# Mutating a nanobody against a DUF4406 domain-containing protein

Our target was a DUF4406 domain-containing protein.

Target sequence: MKIYISGKISGTDLTETRKRFAAVAKVMKRLGVEPVNPLENGLSEHDSWEAHMLKDIADLLQCKAIYMLQGWQESKGARIEYYIATKKRMPIMYEVEQAMISENE

Starting nanobody, numbered sequentially along the chain: EVQLVESGGGLVQAGGSLRLFCAASGFTVSDYTMAWLRQAPGKRREWVALINNEGRAVYADSVKDRFTISRDNAKNTVSLQMNSLKPEDTAIYFCARFPPGPNPLWGQGTQVTVSS

Structure prediction before any mutation:
């Protein structure tokens, strides 16, 4: 079962963002899930936003579910992936729901 | 305390059916994605079904159209209906909460054995 990891990448500290995506992927592997991490898809910072987006959508469409990291709403790419998942009726999971952010603030 | 307890496993002949149950305490199952995992002897753990907080379900291809995940919010339980069972479905079945939070959460498991 493949699960796509979606979140904000552009405009972040990429070192910390790679660690964050990798940590989620590691937990998924422990649970027997095949994580799809867009930061490990063979593209680099030298590839265009459009090339990244095309690869990401192709990979997303091979997944059974999508996992939305906290802050995904600030990302154009993650919002596009969310829209596709909604239209495909793909189960959507949220990091935020686990945190119950409004109750912890 | 957060806890998951699986039950309903047993021995069944090929082609038979079983229903597994997962009782959750310390949290509300409808606030999370809940999943059934299985692990056969000598194999890696695999996801077989999930149900998200909105009630949408997906299945591994190997169990699609044979297994059904559902939840009972009043009892705070998740269940797995397993039909047309095959010997390759023999495994320990675990209920899991995902995202797992700081620590992955699953129960002790329930054994399902399918004889030919």
């Amino acid at each position: 079962m493949k699960i796509y990891i979606s979140g904000k990448i552009s405009g972040t500290d990429l070192t910390e963002t790679r660690k964050r995506f990798a940590a989620v992927a590691k937990v998924m592997k422990r649970l027997g899930v095949e994580p799809v991490n867009p930061l490990e898809n063979g593209l680099s910072e030298h590839d265009s936003w459009e090339a990244h987006m095309l690869k990401d959508i192709a990979d997303l469409l091979q997944c059974k579910a999508i996992y939305m990291l906290q802050g995904w709403q600030e990302s154009k790419g993650a919002r596009i992936e969310y829209y596709i998942a909604t239209k495909k009726r793909m189960p959507i999971m949220y990091e935020v729901e686990q945190a119950m952010i409004s109750e912890n603030e | 305390e957060v806890q998951l307890v699986e039950s309903g496993g047993g021995l069944v002949q090929a082609g038979g059916s079983l229903r597994l149950f997962c009782a959750a305490s310390g949290f509300t199952v409808s606030d999370y994605t809940m999943a059934w995992l299985r692990q056969a002897p000598g194999k890696r753990r695999e996801w077989v079904a999930l149900i998200n907080n909105e009630g949408r379900a997906v299945y591994a291809d190997s169990v699609k159209d044979r297994f059904t995940i559902s939840r009972d919010n009043a009892k705070n339980t998740v269940s797995l209906q397993m039909n047309s069972l095959k010997p390759e479905d023999t495994a320990i079945y675990f209920c899991a909460r995902f995202p797992p939070g700081p620590n992955p959460l699953w129960g002790q498991g329930t054994q399902v054995t399918v004889s030919s």

Every structure and binding outcome here was a computational prediction, and none came from an assay.

## Trial 1: R56K and F98Y

The R56K/F98Y variant was predicted to bind less tightly than the starting design, our current lead. In CDR2, the binder's R56 had rested against the target's R89 despite their like charges. In CDR3, F98 had nestled among the target's M28, L31, Y67 and M93. The variant could not be placed reliably. Perhaps that greasy patch disfavored a hydroxyl, but we couldn't separate the two mutations.

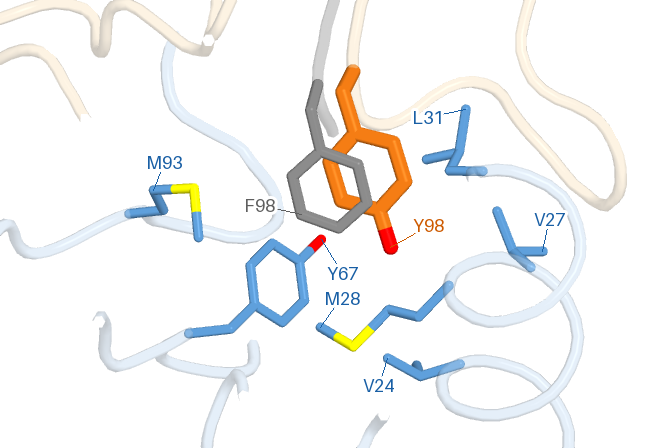
F98Y near the target's M28, L31, Y67 and M93, with the old side chain gray, the new one orange and target residues blue. In every panel, a dashed line is a polar contact in that particular model; only those that persist from model to model count as bonds in the text.

## Trial 2: D31K

Engineered into the current lead, D31K preserved predicted binding. This CDR1 aspartate had only grazed the target's E97, and lysine only grazed Q98. Even a charge reversal apparently mattered little at the rim, so we kept the starting design.

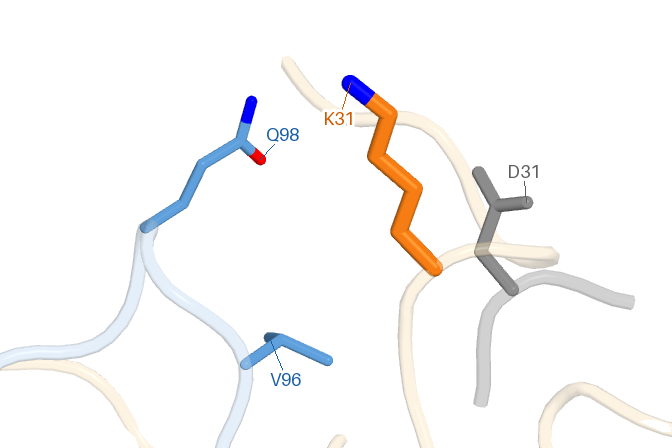
D31K with the target's V96 and Q98.

## Trial 3: P99A and P100S

For P99A with P100S, the prediction was a large setback. In CDR3, P99 had leaned on the target's Y67, and P100 on V27 and L31 of a target helix. No dependable pose emerged for the variant. Proline offers both a nonpolar ring and a stiff backbone, and losing two together may have cost the loop its fit.

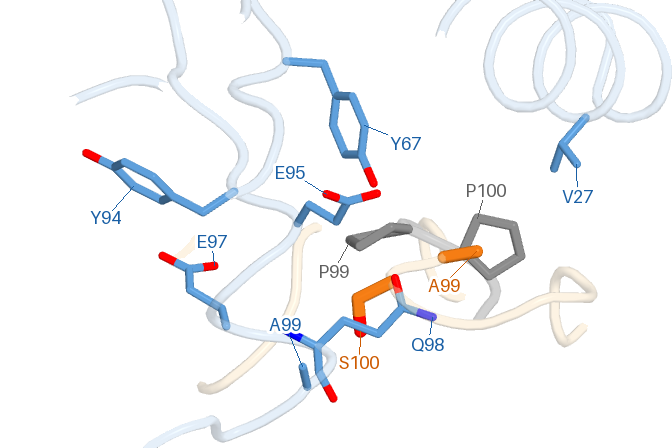
P99A and P100S laid onto the earlier design's pose, near the target's V27 and Y67.

## Trial 4: N53V

Swapping in N53V left an about equally good binder in the model. The CDR2 asparagine had just brushed the target's I92, and valine found no lasting partner. The binder's Y32 picked up contact with the target's E97, but the current lead stayed in place.

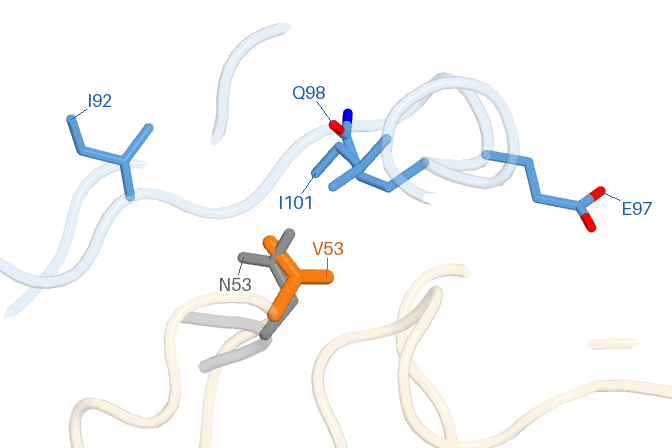
N53V with the target's I92, E97 and Q98.

## Trial 5: T33L

The T33L variant's affinity was estimated to be lower than the current lead's. T33, in CDR1, had sat against M93 on a target strand. Leucine might seem a natural partner for methionine, yet the complex became uncertain. Possibly the longer side chain didn't fit.

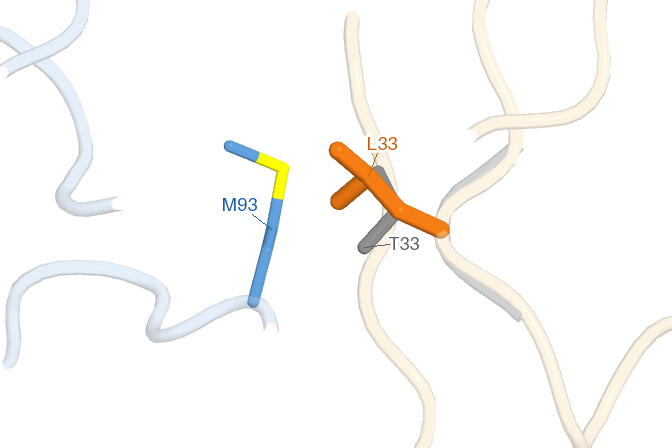
T33L laid onto the earlier design's pose, beside the target's M93.

## Trial 6: V58A

For V58A, we expected binding to be far stronger than the current lead's. This CDR2 valine had touched the target's M1, K64 and P91. Alanine kept K64 and P91 and let go of M1. Why would less contact help? The contacts alone didn't say, but the branched valine may have crowded these target loops. V58A became the current lead.

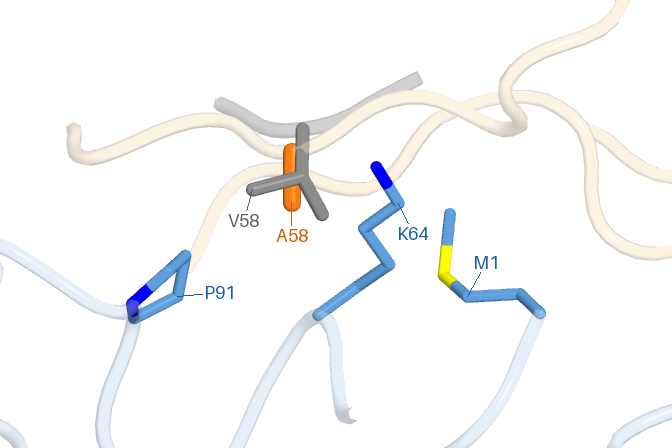
V58A with the target's M1, K64 and P91.

## Trial 7: T33D and N52D

The T33D/N52D variant was predicted to bind far less tightly than the current lead. Position 33 still met the target's M93. Position 52, in CDR2, still lay against the target's P91 and hydrogen-bonded to the I92 backbone.

The binder's L50 gained contact with M93, and R56 with I92, while framework R45 lost its hydrogen bond to the target's R30 backbone. Two new negative charges beside a nonpolar strand might have been costly, but the contacts didn't explain so large a drop.

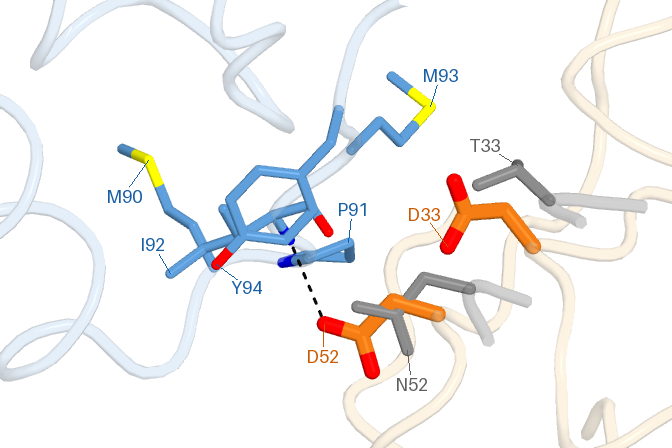
T33D and N52D with the target's P91, I92 and M93.

## Trial 8: N52D and P102L

Engineered into the current lead, N52D and P102L tightened predicted binding. D52 kept asparagine's contacts with the target's P91 and I92. In CDR3, P102 had lacked a stable partner, whereas leucine reached the target's V27, M28, L31 and Y67.

The pose shifted, too. The binder's P100 now met the target's V96 and E97, and R56 met I92. Framework W47 lost its side-chain packing with I3 and L31, and R45 its hydrogen bond to R30. Leucine covering a hydrophobic patch was a plausible explanation, though this trial didn't isolate it. Both mutations joined V58A in the current lead.

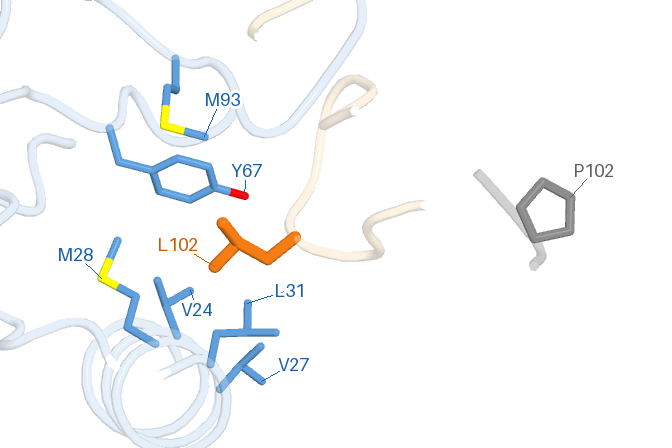
P102L with the old binder laid onto the new pose, near the target's V27, M28, L31 and Y67.

## Trial 9: R56N and F98D

R56N with F98D came out as a predicted setback. The binder's R56 had by now stretched along the target from R89 to I92, hydrogen-bonding to the M90 backbone. The shorter asparagine kept only R89 and P91. F98 had pressed against the target's M93, which aspartate scarcely reached, and framework W47 lost the target's G32. Both mutations gave up packing, so either could have been responsible.

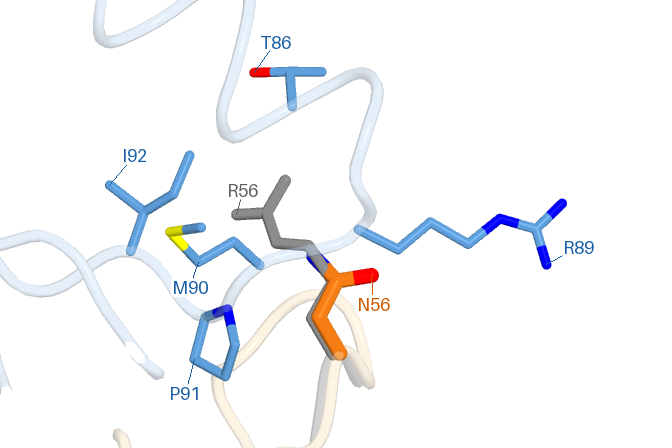
R56N with the target's R89, M90, P91 and I92.

## Trial 10: D52M and A57M

Swapping in D52M and A57M left a far weaker binder in the prediction, with no trustworthy pose. In CDR2, D52 had hydrogen-bonded to the target's I92 backbone, while A57 had only skimmed R89 and P91. A methionine side chain couldn't replace that polar interaction, and the added bulk may also have hurt.

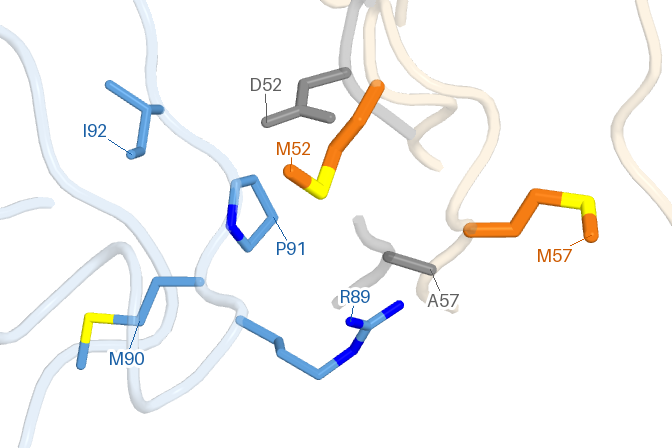
D52M and A57M with the target's R89, P91 and I92.

## Trial 11: N53R, A57I and P99G

The N53R/A57I/P99G variant's affinity was estimated to be higher than the current lead's. In CDR2, R53 brushed the target's Q98, where asparagine had held nothing, and I57 skimmed R89 and P91 just as alanine had. CDR3 position 99 had no persistent contact before or after, and W47 lost the target's G32.

These contacts didn't account for the gain. Glycine might have let CDR3 relax, but no single mutation could take the credit. We carried all three forward in the current lead.

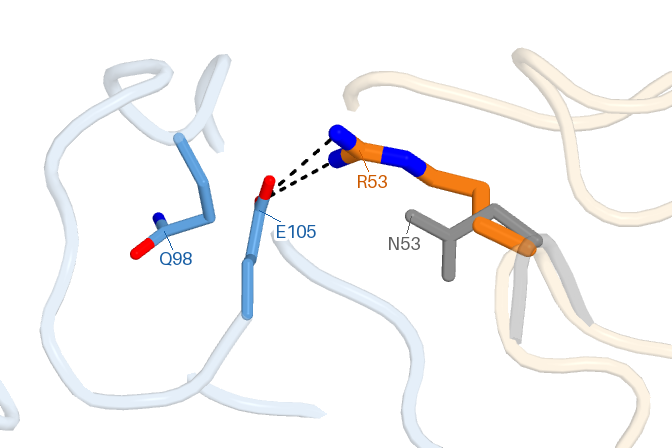
N53R with the target's Q98 and E105.

## Trial 12: L50F and G101L

For L50F with G101L, we expected binding on par with the current lead's. In CDR2, F50 kept leucine's contacts with the target's M1 and P91 and added A65. In CDR3, G101 had made backbone-to-backbone hydrogen bonds with the target's Y94 and E95. Leucine kept the E95 bond and leaned on that residue, but lost Y94.

Elsewhere, the binder's Y59 gained a backbone hydrogen bond to K64, F98 traded M93 for L31, and L102 also reached L31. Gains and losses seemed to cancel, and we kept neither mutation.

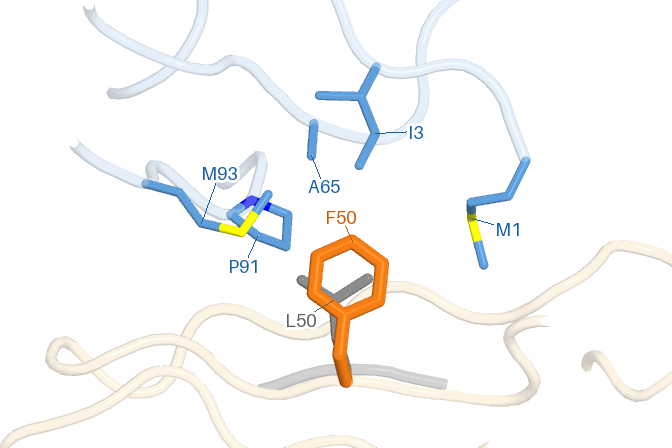
L50F with the target's M1, A65 and P91.

## Trial 13: R53K and P104R

The R53K/P104R variant was predicted to bind about as well as the current lead. K53 gave up arginine's faint touch on the target's Q98. In CDR3, R104 lay against the target's L31 as proline had, presumably through its aliphatic stem. The binder's F98 and L102 also reached L31, and W47 regained G32, but the current lead was unchanged.

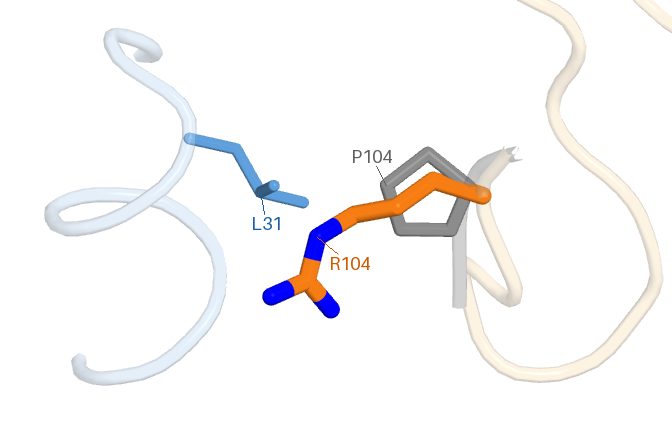
P104R beside the target's L31.

## Trial 14: T33D and E54G

Engineered into the current lead, T33D and E54G preserved predicted binding and were not carried forward. D33 kept threonine's contact with the target's M93. In CDR2, E54 had lacked a regular partner, and glycine just grazed the target's R89. W47 again recovered G32.

Recall that T33D had been part of a large predicted loss in trial 7. Its effect seemed to depend on context, perhaps on the shifted pose or on E54G removing a negative charge.

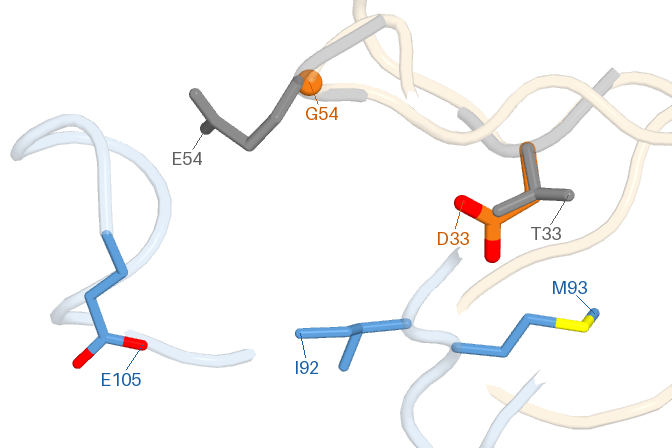
T33D and E54G with the target's I92 and M93.

## Trial 15: L102D

For L102D, the prediction was a setback. In CDR3, leucine had covered the target's V27, M28 and Y67, and aspartate held on to none of them. The neighboring G101 also lost its backbone hydrogen bond to the target's Y94. New framework contacts, W47 with G32 and W106 with L31, didn't compensate. This single mutation supported the idea that the patch favored a hydrophobic side chain over a charged one.

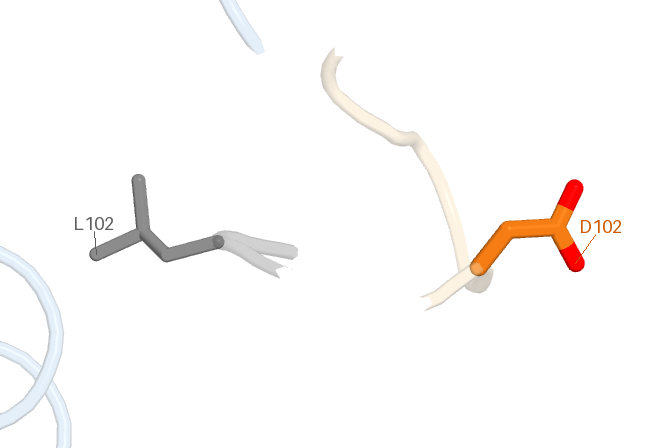
L102D with the old binder laid onto the new pose, and no target residue near enough to draw.

## Trial 16: L50Y, D52Y and G101F

Swapping in L50Y, D52Y and G101F left a far weaker binder in the model, and one that could not be positioned with any certainty. The binder's L50 had touched the target's M1 and P91, D52 had hydrogen-bonded to the I92 backbone, and G101 had paired with Y94 and E95. Three aromatic rings may have overcrowded these close approaches. Since F50 and L101 had been tolerated together, bulk at those two positions wasn't necessarily to blame.

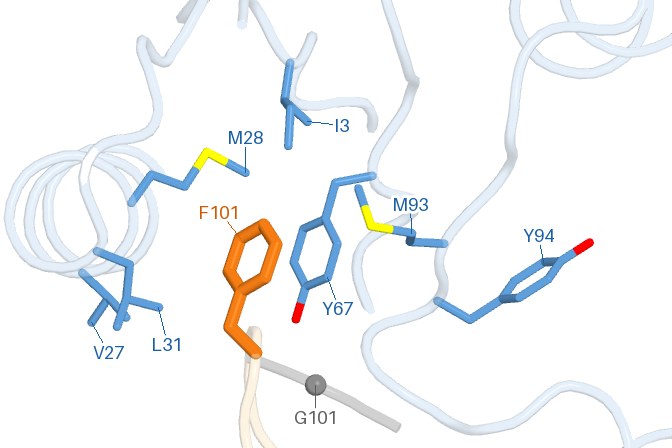
G101F with the target's V27, M28, Y67, M93 and Y94.

## The resulting design and the target's preferences

The best design was the one from trial 11, carrying N52D, N53R, A57I, V58A, P99G and P102L. It was predicted to bind far better than the start, with a confidently modelled interface.

Final sequence: EVQLVESGGGLVQAGGSLRLFCAASGFTVSDYTMAWLRQAPGKRREWVALIDREGRIAYADSVKDRFTISRDNAKNTVSLQMNSLKPEDTAIYFCARFGPGLNPLWGQGTQVTVSS

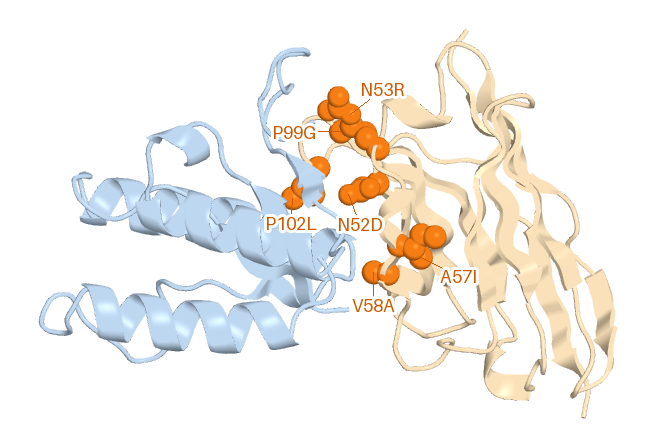
The whole final complex, with the target pale blue, the binder pale orange and side chains that differ from the start as orange spheres.

So what did this target want? The predictions favored a small side chain at binder position 58, against the target's K64 and P91, and a hydrophobic one at 102, against V27, M28 and Y67. Single mutations supported both preferences.

Along the target's R89 to E95 stretch, the favored designs kept a compact hydrogen-bonding residue at 52, a long arginine at 56, phenylalanine at 98 and compact threonine at 33, with the backbone of 101 paired to the target's. The binder's L50 and W47 covered the target's M1, W47 also hydrogen-bonded to the L31 backbone, and D61 formed a salt bridge with K64. P100 and P104 added nonpolar contact. Rim positions 31 and 53 tolerated varied chemistry.

The predictions argued against leucine at 33 and aspartate at 102. Less directly, because other mutations came along, they argued against bulky residues at 52, polar replacements at 98, and losing the prolines at 99 and 100 together in the starting pose.